# Mutating a nanobody against a cupin domain-containing protein from Clostridiaceae

The target is a cupin domain-containing protein from Clostridiaceae, and the binder is a nanobody. Residues are numbered sequentially along each chain as shown.

Target sequence: MKKESPYQYSEFSDPISCDFTTSNMAGNVDFHMHNSHEIYLLVDGHIQYFVENACYDMSPGSLILFSNREIHKAINTSNEPFTRLVIHVNPSYIRPYCTPSTNLLDCFHRDPGNNLVLLPQADHELLISMAKNLEKAIKKSPPIRQRFNSVNNHYSDSHTY
Starting nanobody: QVQLVESGGGLVQAEGSLRLSCLVSGDTFNIWSLGWYRQAPGKQREFVARIEEDGETFYADSVRGRFTISKDNSKKTLYLQMGSLQPEDTAVYYCRLLKSTEYWGQGTQVTVSS

This is the structural model for those sequences.
């Protein structure tokens, strides 16, 4: 429920993005939302993560999925840095691969309070390994910059995609 | 299935230096991060420094500029070079390794006298 809460909105132009990021300090970022679905994996650290009205206690290996219609924020109340893998997925990129019997976007439409996903340890390790390869592959391509605000976007792309 | 053994602690005068070592043994495949934490008497364990797989390092503000974390993958050893030591740095120092779970060493005492 985002109607009563202040939040920030971001618009991503890339079909998919994949970033490993470490932050040192508490989350002072307001609730935010964006045009992409999100896969959020906490790789290291201990934080709380809010999606709409739900709060999740996160530890290394915690995986959260949420849709482009859900406001969210991370809160870190400790001095320990936290590392996360964030994958943004543009629904328009995935939709052509969906069929009447297989909707690849269903995993992002979850009941309230049920954003946390439990994976077997082997699948968790595989996800991180694949994401590292994806991040590496994206970095070797001409950069496709994320846009935080369309008016304030800056371009350094030297390649046509 | 991973073991961590710290060494190099001891008594040192203020402004002195120490180098801690942490020997890592067992299954070291898919390590996410290696780090040092410390616990002073009567305090909670706190973060000191971390080094990630790609070599990127992070430090607590209290030690930035004085401590240096490094690793030697061929020797499977994590290091913490501590310089300009102060009495406030007195603590038990712990090596930490993260794979799918956390692994901790036994700790090594560092005592800084004035």

Every structure, contact and outcome described here is computed by a model, not measured, so treat the effects as likely but unverified.

1. The first variant carries W32N/R50L/F58Y, which touches two of the binder's loops. In CDR1, W32 packs against the target's V43, I128 and K132. In CDR2, R50 forms a salt bridge with D44, hydrogen-bonds to T83 and rests on P81, while F58 sits against T22. Together the three mutations bring a large predicted loss, and the model no longer settles on a pose it trusts. One likely contributor is R50L, since leucine has no charge to offer the acidic D44, but the three changes can't be separated. The starting design remains the best so far.

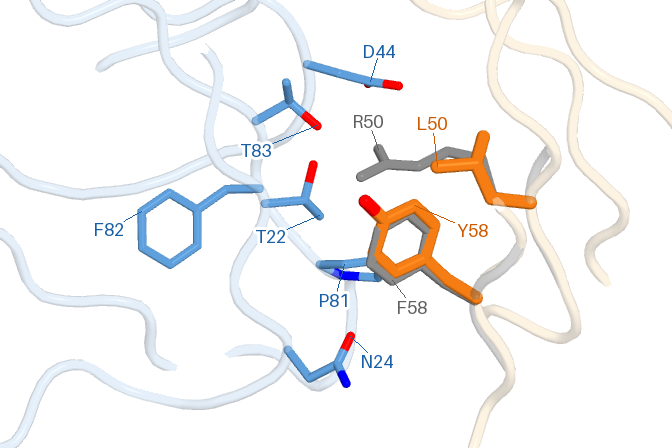
Mutations R50L and F58Y near target residues T22, D44, P81 and T83, with the old side chains in gray, the new ones orange and the target's residues blue. These views use one predicted model apiece and draw its polar contacts as dashes; the text counts only contacts that most of the models share.

2. Next comes a single mutation in CDR1 of the starting design, I31L. I31 has no steady contact with the target, and leucine is just as greasy and almost the same shape. Even so, predicted binding is weaker, and the pose becomes unreliable. The contacts don't explain this. Residue 31 may matter for how the loop holds its shape rather than for anything it touches. The starting design stays in place.

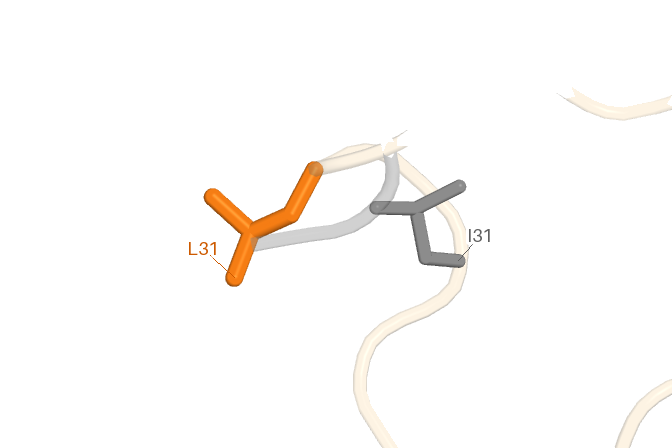
Mutation I31L in CDR1, with no target residue close enough to be drawn.

3. This variant combines W32E, R50N and E102K, again on the starting design. W32 and R50 have the contacts described in the first trial. E102, in CDR3, only grazes the target's H46. The variant is predicted to bind far more weakly, without a dependable pose. Asparagine at 50 is polar but uncharged, so the salt bridge to D44 can't form, which may be part of the problem. The glutamate at 32 and the lysine at 102 arrive at the same time, so the blame stays shared, and the starting design is kept.

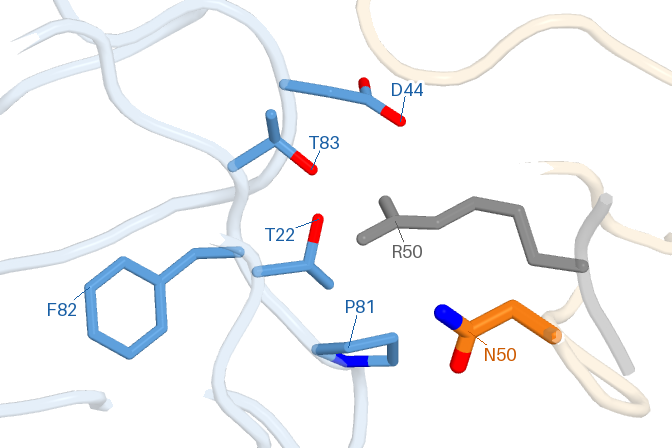
Mutation R50N beside target residues T22, D44, P81 and T83.

4. S33T/F58Y/S100R spreads its changes over all three CDRs of the starting design. S33 hydrogen-bonds to the target's D44, F58 packs on T22, and S100 both hydrogen-bonds to Q121 and packs against Q121 and E125. The result is another large predicted loss, with no pose the model can stand behind. An arginine at 100 might have been expected to suit the acidic E125, but any such benefit doesn't rescue the combination. Nothing here shows which mutation does the harm. The starting design is still the best so far.

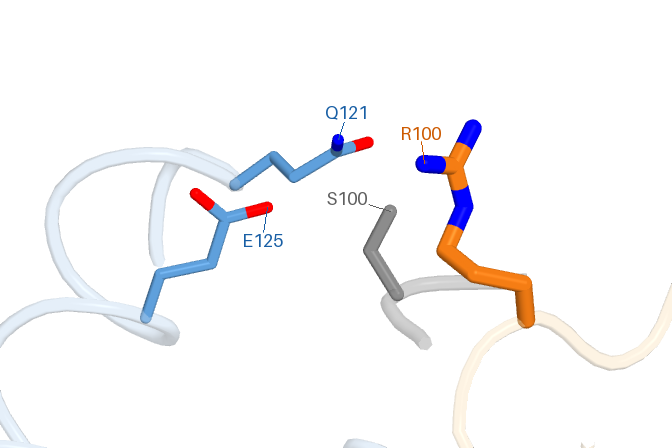
Mutation S100R beside target residues Q121 and E125.

5. E52D/E53R/R96Q changes three charged residues of the starting design. In CDR2, E52 hydrogen-bonds to the target's T22 and T83, and E53 forms a salt bridge with K132. In CDR3, R96 forms a salt bridge with D44. Predicted binding is much weaker, and the interface can't be placed with confidence. Charge offers a plausible reason: E53R sets a positive side chain near the positive K132, and R96Q gives up the positive partner of D44. The variant doesn't tell these effects apart, and the starting design holds its place.

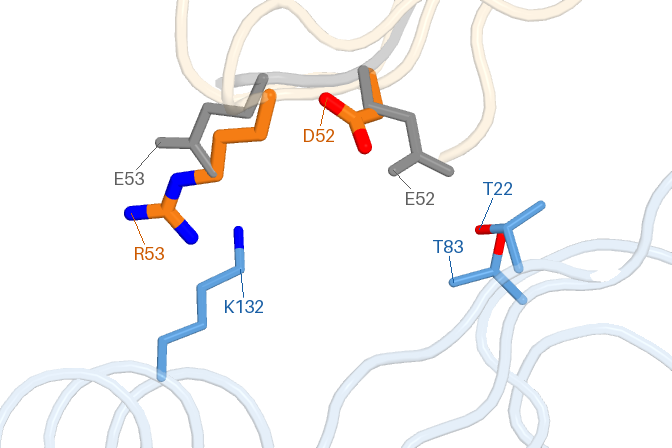
Mutations E52D and E53R beside target residues T22, T83 and K132.

6. W32I is tested alone on the starting design. W32 is the large aromatic residue in CDR1 that lies against the target's V43, I128 and K132. With isoleucine there, the model shows a predicted gain, and this variant becomes the best design so far. I32 still packs on V43 and I128 but no longer on K132. A likely reason is that a compact, greasy side chain matches the two aliphatic residues well, without spreading its bulk over a charged lysine.

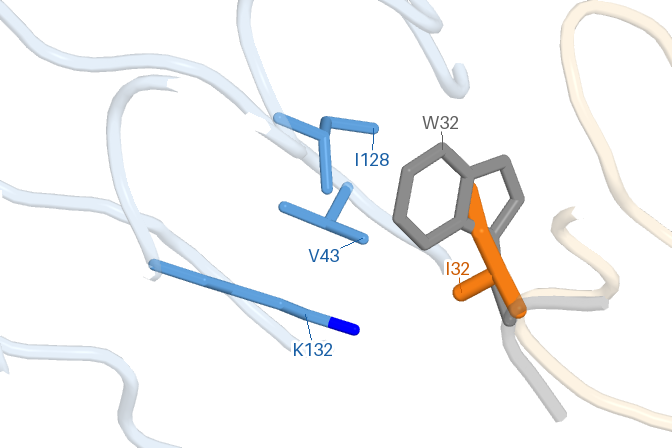
Mutation W32I beside target residues V43, I128 and K132.

7. With I32 in place, the next mutation is S100T in CDR3. In this design S100 packs on the target's Q121 and E125 and hydrogen-bonds to E125 through both its side chain and its backbone. Predicted binding is essentially unchanged. T100 packs on the same two residues, but its hydrogen bond now goes to Q121. Threonine keeps the hydroxyl group and adds only a methyl, so a similar result is reasonable. With no gain to carry forward, the W32I design remains the best.

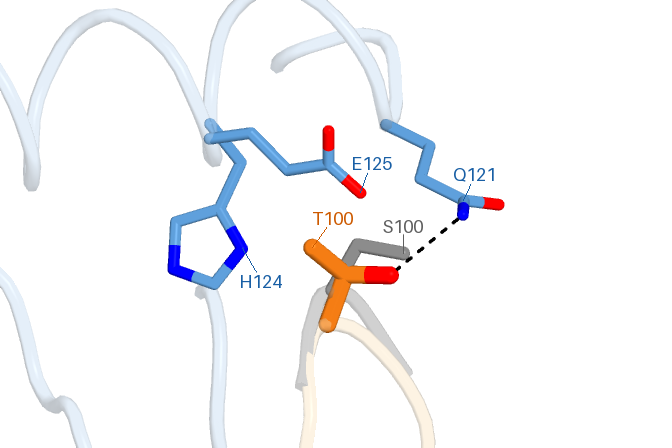
Mutation S100T beside target residues Q121, H124 and E125.

8. S33K/R96T/L98F is built on the W32I design. All three original residues meet the target's D44: S33 by a hydrogen bond, R96 by a salt bridge, and L98 by packing, which also takes in P60. The variant is predicted to bind far more weakly, and its pose is not trustworthy. R96T removes a positive charge from beside D44, a possible cause, although the lysine at 33 brings one into the same area. The added bulk of F98 could matter too. The mutations can't be untangled, and the W32I design stays.

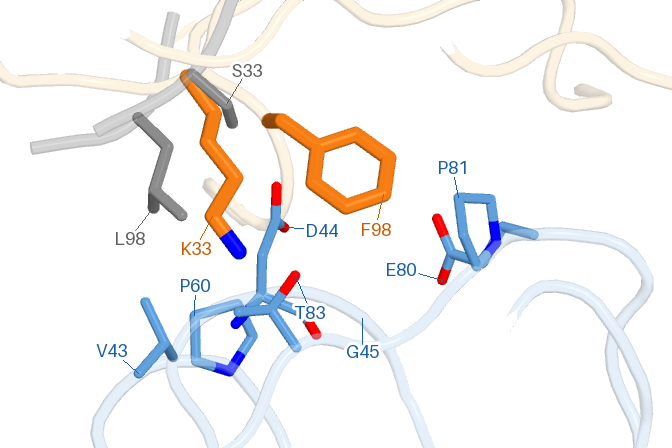
Mutations S33K and L98F beside target residues D44, P60, E80 and P81.

9. I31L returns, this time on the W32I design, where the neighboring residue is now isoleucine instead of tryptophan. I31 still makes no steady contact with the target. The predicted loss is large, greater than when the same mutation was made on the starting design, and again no reliable pose emerges. No lost contact accounts for it, so an effect on the shape of CDR1 remains the best guess. The W32I design is kept.

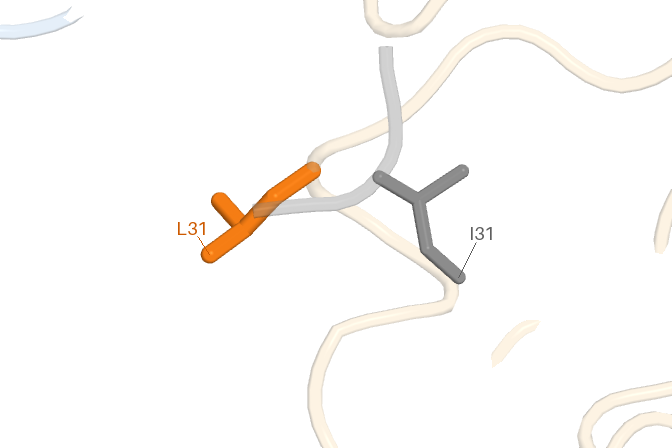
Mutation I31L in the W32I design, with no target residue close enough to be drawn.

10. I32N tests the new isoleucine directly, as a single mutation. I32 packs on the target's V43 and I128. With asparagine there, predicted binding is weaker. N32 has no steady contact with the target, and E52, over in CDR2, loses its hydrogen bonds to T22 and T83. A polar side chain is a poor match for the aliphatic V43 and I128, which probably explains at least part of the loss. The best design so far still carries I32.

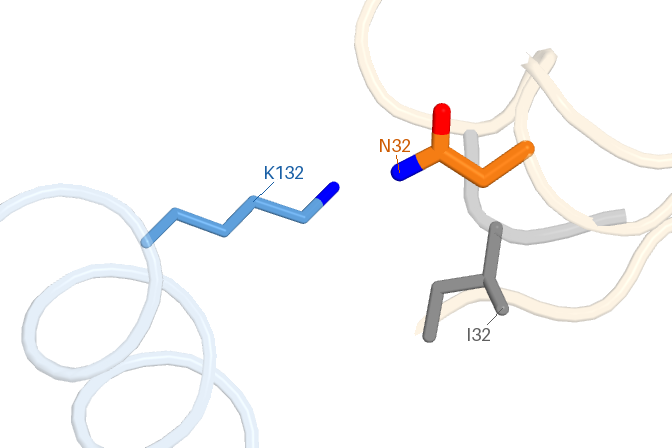
Mutation I32N near target residue K132.

11. E53D/T101R/E102T is made on the W32I design. Here E53 only brushes the target's K132, T101 only brushes Q121, and E102 has no steady contact. The combination is predicted to bind more tightly and becomes the best design so far. R101 now packs on E125, whose negative charge should welcome an arginine, while D53 and T102 touch nothing steadily. The whole pose also shifts. N30 in CDR1 gains packing on K132 and hydrogen bonds to N133 and K136, while I32 gives up V43, S33 gives up its hydrogen bond to D44, and R50 no longer packs on D44. The gain belongs to the set of three, as no variant tests them singly.

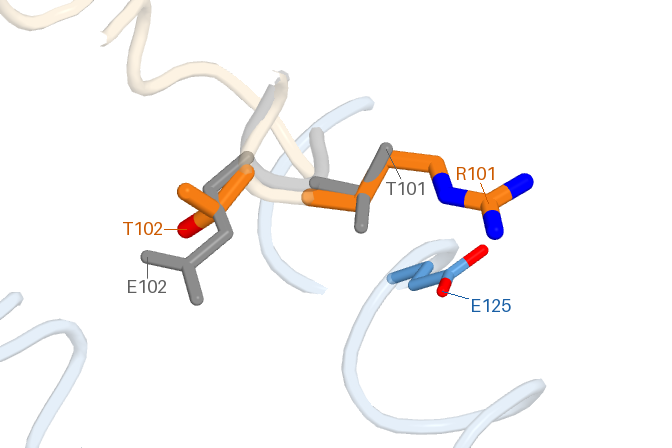
Mutations T101R and E102T near target residue E125.

12. R50K/E56P/F58Q reworks CDR2 of this new best design. R50 hydrogen-bonds to the target's T22 and T83, forms a salt bridge with D44 and packs on P81. E56 barely reaches T22. F58 packs on T22, S23, N24 and P81. The variant is predicted to bind more weakly. K50 keeps the salt bridge to D44 and the hydrogen bond to T83 but loses T22 and P81, Q58 packs only on N24 and P81, and P56 has no steady contact. The smaller contact area of K50 and Q58 is a fair explanation, though the proline may contribute. The best design is unchanged.

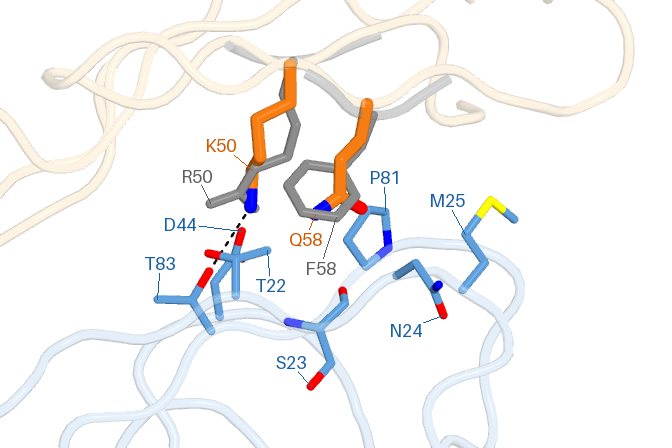
Mutations R50K and F58Q beside target residues T22, N24, D44, P81 and T83.

13. I31G strips the side chain from residue 31 in CDR1. In the current best design, I31 makes only slight contact with the target's K132. The predicted loss is nonetheless large, and the model can't place the variant confidently. So slight a contact seems too little to explain it. Glycine makes a backbone more flexible, which may unsettle the loop, although leucine fails here as well without that flexibility. The best design keeps I31.

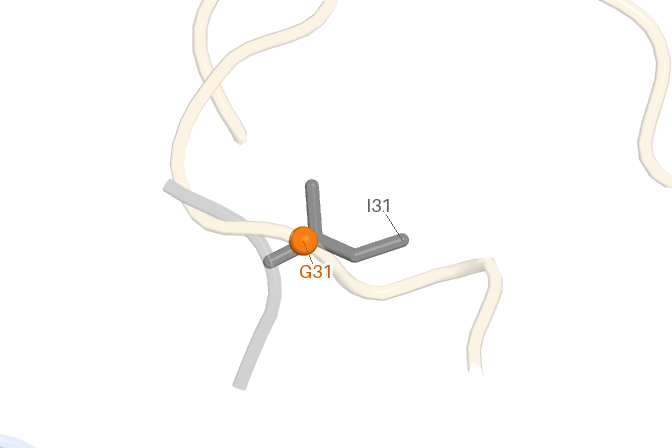
Mutation I31G in CDR1, with no target residue close enough to be drawn.

14. S100D puts a negative charge into CDR3. S100 now packs on the target's E125 and I128. The model predicts no real change in binding. D100 still packs on E125 but loses I128, and it places like charges close together. Some repulsion would be expected, yet it has no visible cost, perhaps because the site is open enough to ease it. The best design stays as it was.

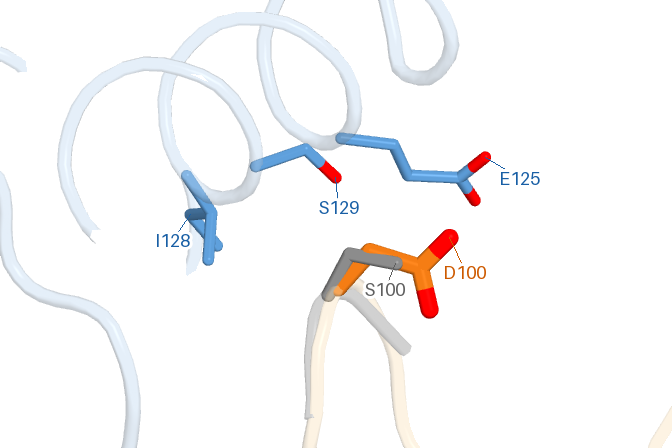
Mutation S100D beside target residues E125, I128 and S129.

15. K99G removes a long, charged side chain from CDR3. K99 only skims the target's I128. Predicted binding holds level. G99 skims I128 in the same way, and the one recorded loss is elsewhere, in N30's hydrogen bond to N133. Since K99 contributed so little contact, its removal would be expected to cost little. The best design is not replaced.

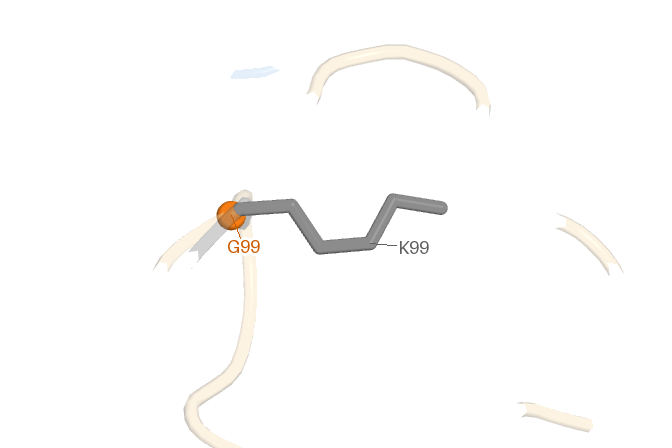
Mutation K99G in CDR3, with no target residue close enough to be drawn.

16. E56R reverses a charge in CDR2, where E56 just reaches the target's T22. The outcome is a predicted tie with the best design so far. R56 does form a new hydrogen bond, from its side chain to the backbone of T22, but this brings no predicted gain. A long side chain at an edge may pay for such a bond by giving up its freedom to move. The best design carries on without it.

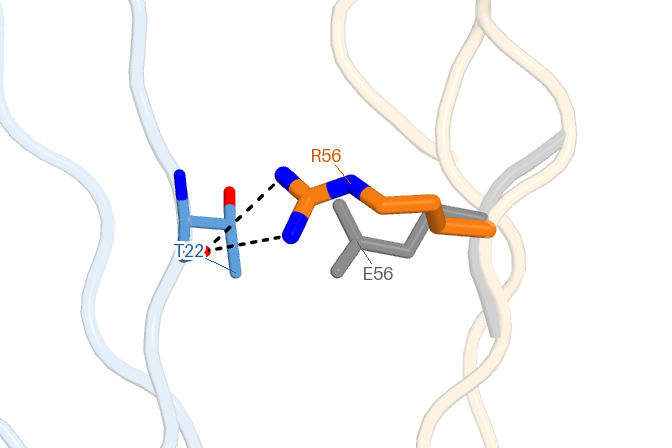
Mutation E56R beside target residue T22.

17. I31T/L98I/S100A makes three modest changes. I31 touches the target's K132 only lightly, L98 packs on D44, and S100 packs on E125 and I128. Predicted binding is about the same. I98 and A100 keep the packing of the residues they replace, while T31 has no steady contact. Threonine, like isoleucine, is branched next to the backbone, which could be why it is tolerated where leucine and glycine are not. The best design remains in place.

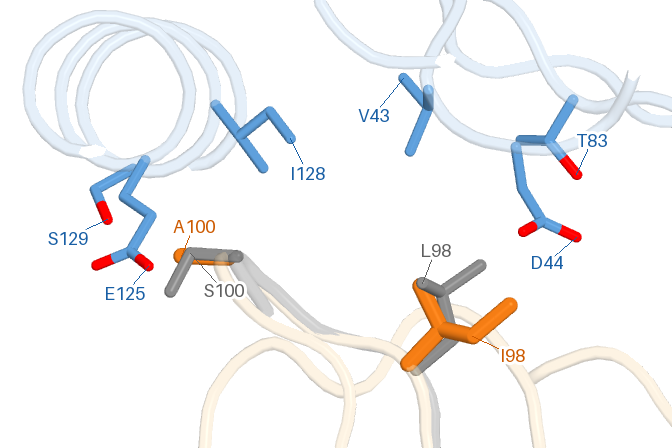
Mutations L98I and S100A beside target residues D44, E125 and I128.

18. S100G takes away the side chain at 100 altogether. S100 packs on the target's E125 and I128. Again the model sees no meaningful difference. G100 makes only light contact with Q121, H124, E125 and I128. The serine side chain therefore seems to add little to predicted binding, and the best design is still the one from trial 11.

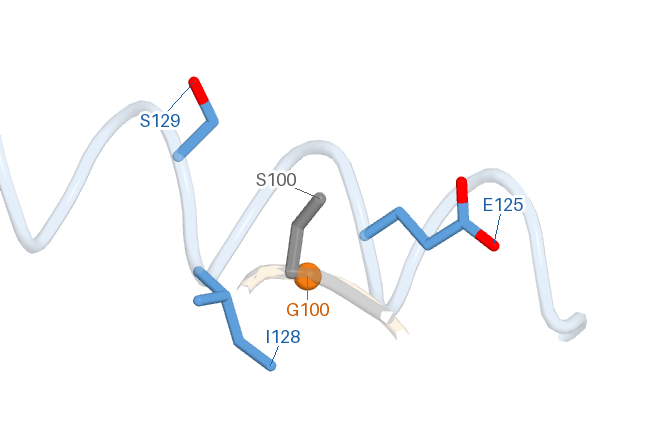
Mutation S100G beside target residues E125, I128 and S129.

The overall best is therefore the starting nanobody with W32I/E53D/T101R/E102T. It is predicted to bind far more tightly than the starting design, though confidence in its modeled interface is only moderate.

Final design: QVQLVESGGGLVQAEGSLRLSCLVSGDTFNIISLGWYRQAPGKQREFVARIEDDGETFYADSVRGRFTISKDNSKKTLYLQMGSLQPEDTAVYYCRLLKSRTYWGQGTQVTVSS

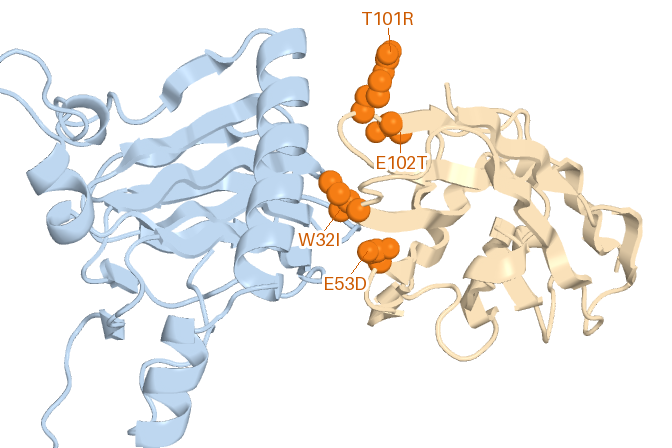
The whole final complex, with the target in pale blue, the binder in pale orange and the side chains that differ from the start as orange spheres.

What does this target want from a binder? The predictions favor a greasy, compact residue at position 32, next to the target's aliphatic V43 and I128 or, in the final pose, its F20. Isoleucine beats tryptophan there, and asparagine loses when tested alone. Position 31 is best left as isoleucine: leucine and glycine both lose, while threonine is tolerated in company.

Acidic D44 calls for positive charge. R50 and R96 both supply it, and every variant that replaces either one loses, though always alongside other mutations. Lysine at 50 keeps the charge but reaches fewer residues. A broad aromatic at 58 has the most contact with T22, S23, N24 and P81. Phenylalanine is the safe choice, as tyrosine and glutamine appear only in losing combinations. E52 is also worth keeping for its hydrogen bond to T22.

Near E125, arginine at 101 is favored as part of a winning set, not proven alone. Position 100 is permissive: threonine, aspartate, alanine and glycine all change little, and arginine appears only in a losing combination. Positions 56 and 99 also have room for change, given that E56R and K99G are neutral. Near K132, avoid adding positive charge at 53, where arginine features in a heavy loss, although that loss too is shared.